# Reading mutations in a minibinder against inositol-phosphate phosphatase

The target is inositol-phosphate phosphatase from Gloeobacterales.

Target sequence: MEPTPEYLLEIARQTAWGAADIVLDYYKQPIAIEEKLDGPVTTADIAADRFILEQLRSEFGTRQFAYLSEETIGGGERFDRPLVWVIDPIDGTRDFIDGTGEFAVHIALVEEGRPILGAVAWPVRECVYFARKGGGAFVEDRAGRRERIRVSEVTVPKECRIIVSRAHRDWRLDALLARLPKKEQIIHGGLGCKLCSIAAGEAEVYIGLSGKTAPRDWDLAAPQLVLEEAGGTVSRFDSEPLIYNRADMRLWGGLIASNGLTHARWCAQLPGLLEQVEQAGPNL

Starting binder sequence: HPALRLLFKMQERAKLNVDYFLKNKDSMSEEDREFHEFSLPIQKEFIAKYAASVAAMLAEEARQ

All structures and binding outcomes here are computed predictions; none has been measured.

## Variant 1

Binder Phe8, Glu30 and Glu34 make no steady target contact. How would you characterise the effect of F8R, E30D and E34A?

Prediction: Strongly favourable, and this becomes the reference, the design to beat. The replacements also lack steady contacts, but binder Arg5 gains a salt bridge to target Asp25, and binder Ser39 a hydrogen bond to target Glu10. The benefit may be indirect, and no single mutation can claim it.

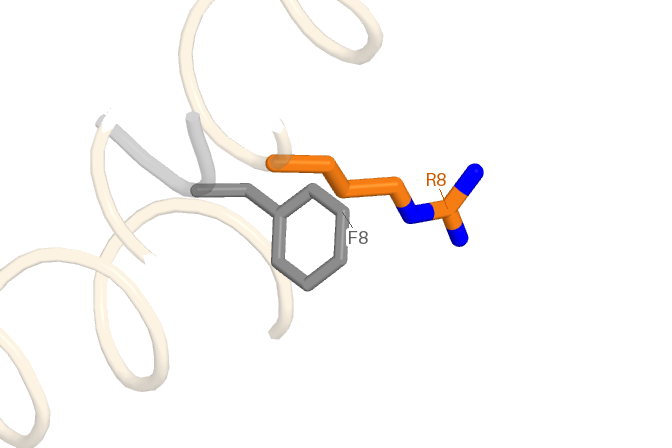
F8R, with no target residue near enough to draw; close-ups show old side chains gray, new ones orange and target residues blue. Each close-up shows one of several predicted models, with close polar atoms joined by dashes; only those that persist from model to model count as bonds in the text.

## Variant 2

Binder Ala14 grazes target Gln14, while binder Ala59 and Gln64 have no lasting contacts. What do A14H, A59E and Q64R do to binding?

Prediction: They weaken it severely, leaving no reliable pose. Histidine may crowd the interface, though its effect is not isolated.

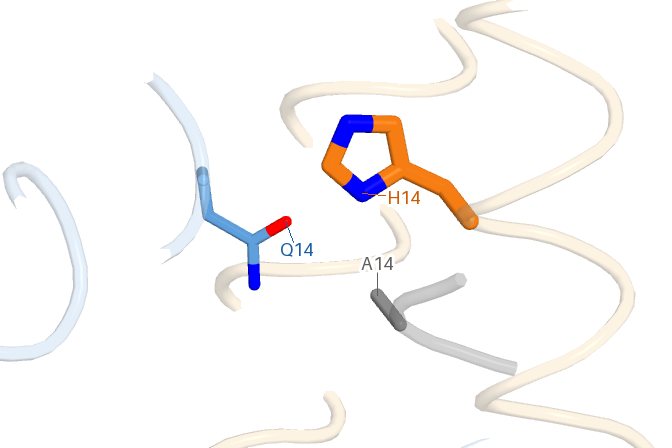
A14H beside target Gln14.

## Variant 3

Ser39, on the binder's second helix, hydrogen-bonds to target Glu10 and Arg146. Does S39Q leave binding unchanged?

Prediction: No, binding falls sharply. Glutamine loses both bonds and only brushes target Glu6 and Arg146. It is probably too long to place its polar group where serine's hydroxyl fits.

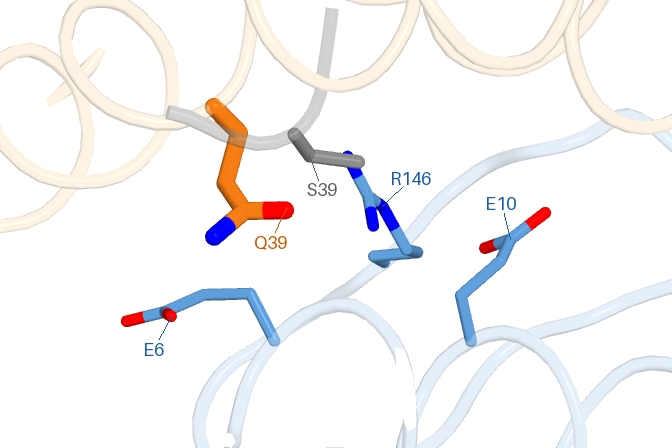
S39Q with target Glu6, Glu10 and Arg146.

## Variant 4

Binder Tyr20 rests on target Gly144 and Arg145, and binder Phe38 on target Glu6. Binder Lys49 bonds to target Tyr7 and Glu59. What is the effect of Y20E, F38R and K49I?

Prediction: Very unfavourable, with no dependable pose. Losing aromatic packing together with lysine's hydrogen bond and salt bridge may explain it.

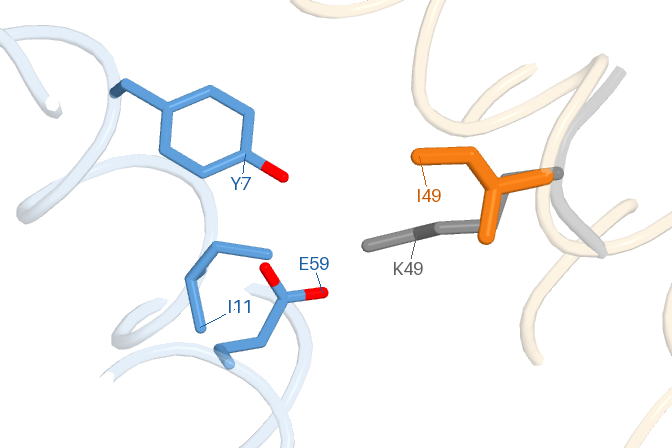
K49I overlaid on the reference pose, with target Tyr7, Ile11 and Glu59.

## Variant 5

Leu16, on the binder's first helix, lies against target Ala143. What does L16A do to binding?

Prediction: It weakens binding. Alanine scarcely reaches target Ala143 and Gly144, suggesting that covering this loop takes a larger nonpolar side chain.

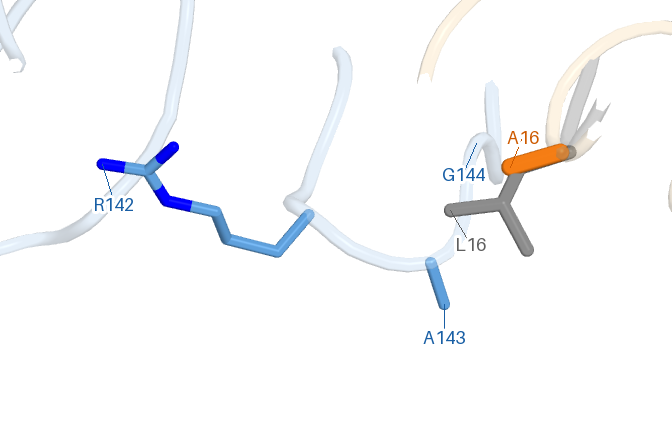
L16A with target Arg142, Ala143 and Gly144.

## Variant 6

Binder Phe38 leans on target Glu6. Does F38R alone leave binding unchanged?

Prediction: No, binding goes up, and this becomes the reference. Binder Arg38 sits near the similarly charged target Arg132, and binder Arg5 loses its salt bridge, so the contacts do not explain the gain.

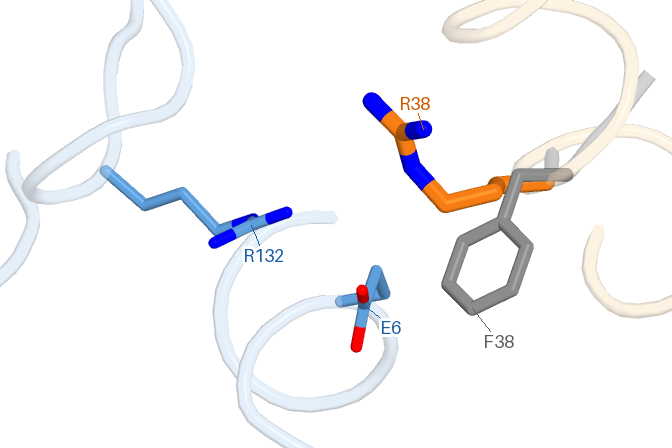
F38R with target Glu6 and Arg132.

## Variant 7

Binder Glu37 has no steady partner, binder Arg38 neighbours target Arg132, and binder Glu45 skims target Tyr7. How would you judge E37Q, R38F and E45N?

Prediction: Favourable; binding improves, and the reference takes all three. The binder's restored Phe38 meets target Glu6 and Tyr7, its Arg5 regains the salt bridge, and its Gln37 and Asn45 make no steady contact. Since arginine previously beat phenylalanine, the gain may come from removing negative charges from a helix facing target Glu6 and Glu10.

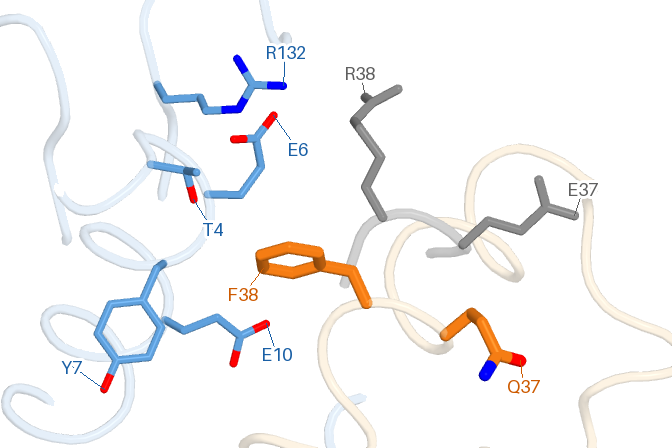
R38F and E37Q with target Glu6, Tyr7, Glu10 and Arg132.

## Variant 8

Binder Asn17 hydrogen-bonds to the backbone of target Arg142, binder Glu31 pairs with target Arg148, and binder Phe46 covers target Ile11 and Gln14. What do N17Q, E31Q and F46E do?

Prediction: They greatly weaken binding. In the binder, Gln17 keeps the backbone bond and adds one to target Arg13, but Gln31 loses the salt bridge and Glu46 abandons target Ile11. Those ionic and hydrophobic losses probably outweigh the extra bond.

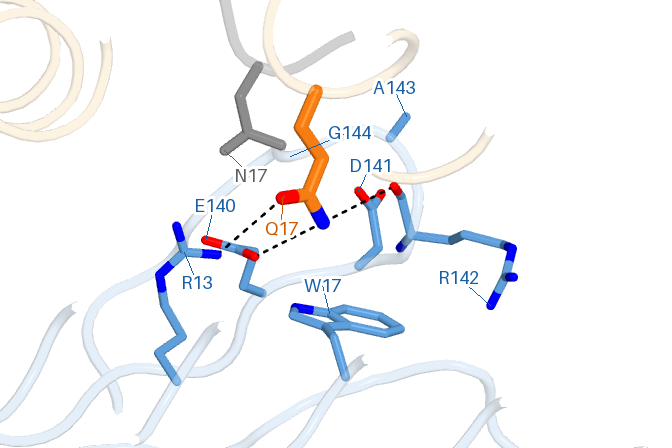
N17Q with target Arg13, Arg142 and Gly144.

## Variant 9

Binder Asp32 forms a salt bridge with target Arg146. Does D32E leave binding unchanged?

Prediction: No, binding goes down. Glutamate bonds to that arginine's backbone instead. The charge is the same, so the extra length apparently spoils the pairing.

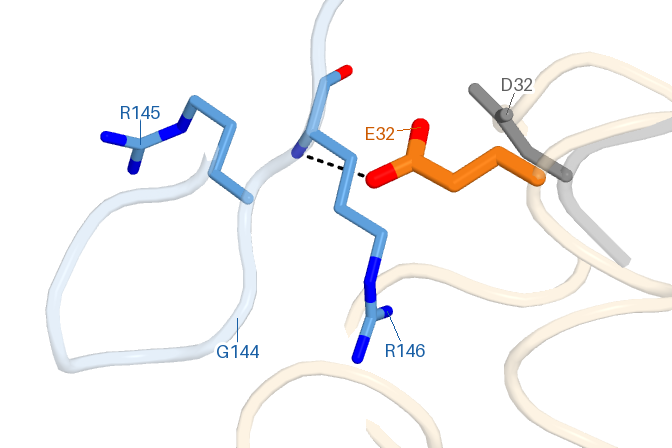
D32E with target Gly144, Arg145 and Arg146.

## Variant 10

Binder Arg13 engages the target through a salt bridge to Glu140, a hydrogen bond to Gln14 and packing against Trp17 and Arg142. Binder Tyr20 and His36 both touch target Gly144. How would you characterise R13L, Y20W and H36Y?

Prediction: Highly unfavourable, and no convincing pose emerges. Leucine cannot replace arginine's polar bonds, and the larger rings may crowd the target loop.

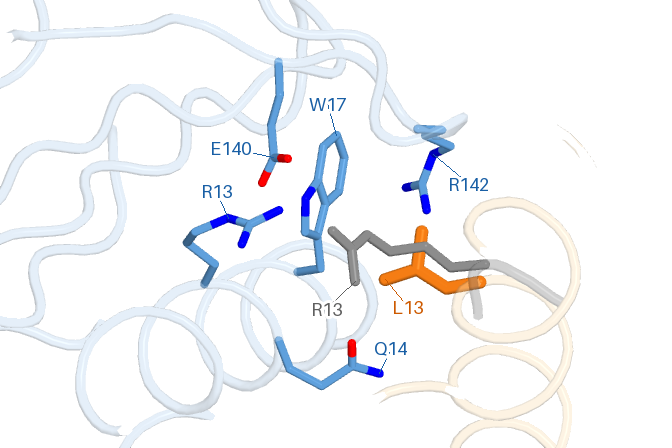
R13L with target Gln14, Trp17 and Glu140.

## Variant 11

Binder Arg13 pairs with target Glu140, binder Tyr20 covers target Gly144 and Arg145, and binder Phe46 meets target Ile11 and Gln14. What do R13I, Y20D and F46Y do?

Prediction: They weaken binding drastically, and the binder's placement becomes uncertain. Losing the salt bridge and the ring over the loop is a plausible cause.

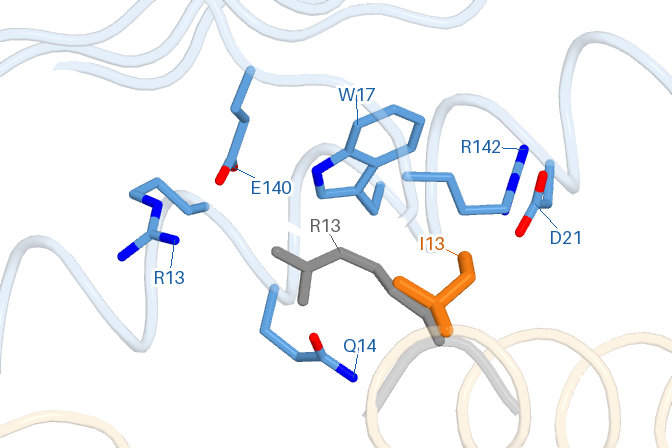
R13I overlaid on the reference pose, with target Gln14, Trp17 and Glu140.

## Variant 12

Binder Asp30, Asn45 and Ala56 have no stable target contacts. Do D30E, N45E and A56K leave binding unchanged?

Prediction: No, binding declines. Among the replacements only Glu45 reaches the target, brushing its Tyr7, while binder Lys9 and Met10 lose some packing. Restoring negative charge at binder position 45 may contribute.

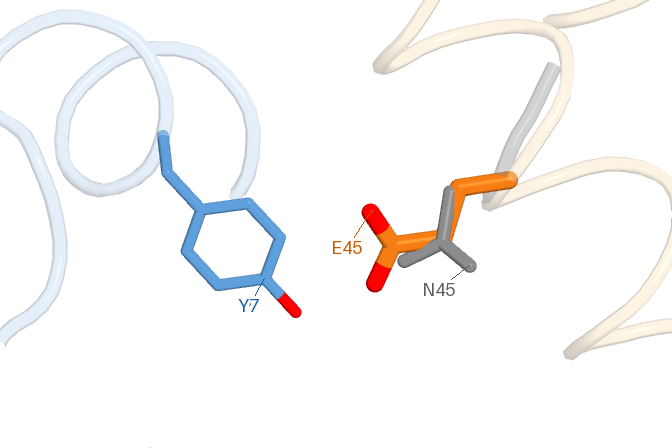
N45E beside target Tyr7, with the old binder overlaid on the new pose.

## Variant 13

Binder Met57 has no persistent target contact. What is the effect of M57L?

Prediction: Neutral; binding is about the same, and the reference stays. Leucine also finds no partner, presumably why the swap matters little.

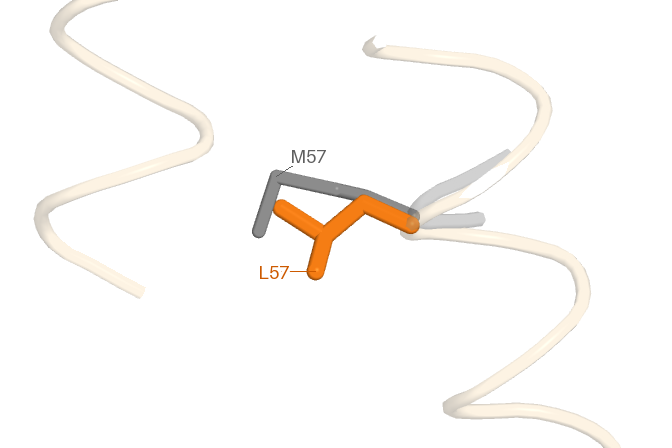
M57L, with no target residue close enough to show.

## Variant 14

Binder Arg5 and Arg13 pair with target Asp25 and Glu140 respectively, while binder Lys49 now just grazes target Gln55. What do R5Q, R13A and K49L do?

Prediction: They weaken binding greatly, with no trustworthy pose. Removing the partners of those target acids probably contributes.

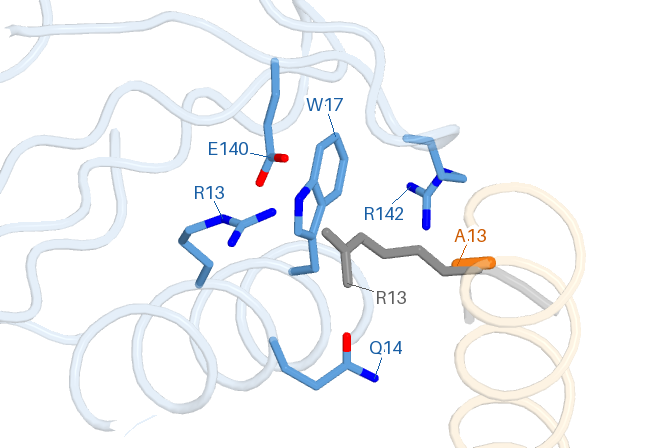
R13A overlaid on the reference pose, with target Gln14, Trp17 and Glu140.

## Variant 15

Binder Leu6 nestles against target Gly18, Ile22 and Phe51. Binder Asp32 pairs with target Arg146, and binder Phe35 contacts target Arg13, Phe130 and Arg146. Do L6W, D32N and F35Q leave binding unchanged?

Prediction: No, binding drops steeply. Tryptophan trades target Gly18 for Asp21, asparagine loses the salt bridge, and glutamine puts a polar group against target Phe130 and Phe138. Poorer fit and lost charge pairing may both matter.

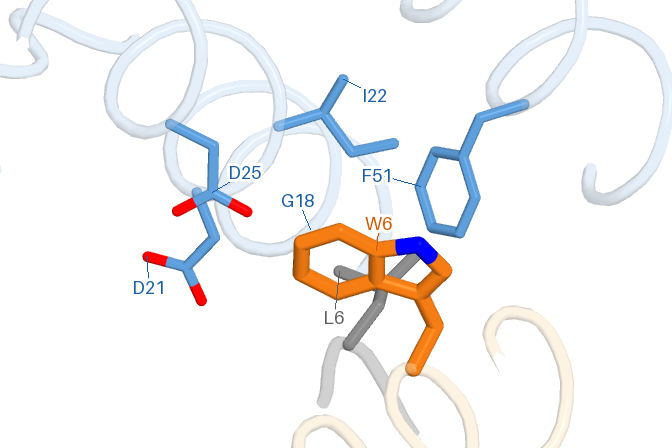
L6W with target Gly18, Asp21, Ile22 and Phe51.

## What the target wants

Variant 7 has the best predicted binding, far ahead of the start, and carries F8R, E30D, E34A, E37Q and E45N.

Final sequence: HPALRLLRKMQERAKLNVDYFLKNKDSMSDEDRAFHQFSLPIQKNFIAKYAASVAAMLAEEARQ

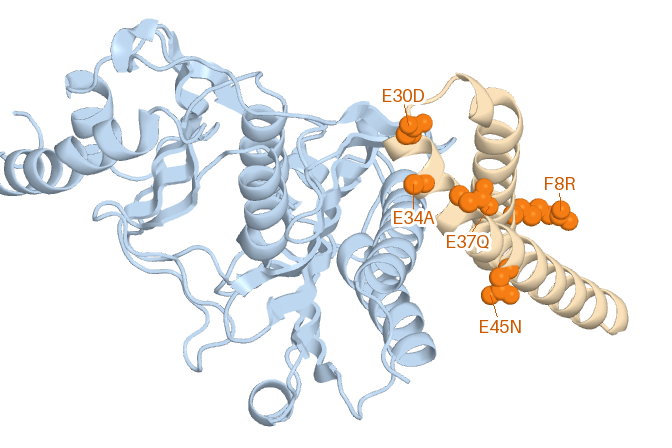
The final complex, with the target pale blue, the binder pale orange and changed side chains as orange spheres.

On the binder's first helix, the predictions favor nonpolar Leu6 and Met10 against target Phe51, Arg5 and Arg13 opposite target Asp25 and Glu140, and bulky Leu16 and Tyr20 over the target loop around Gly144. On the second, they favor short, polar Ser39 facing target Glu10, acidic Glu31 and Asp32 facing target Arg148 and Arg146, and aromatic Phe35 and Phe46 against target Phe130 and Ile11.

Of these binder residues, only Leu16, Asp32 and Ser39 are supported by single mutations; the rest are inferred from contacts or combined changes. The predictions favor tuning residues outside this interface, and disfavor shrinking Leu16, lengthening Asp32 or Ser39, and combinations that strip away salt bridges or aromatic packing.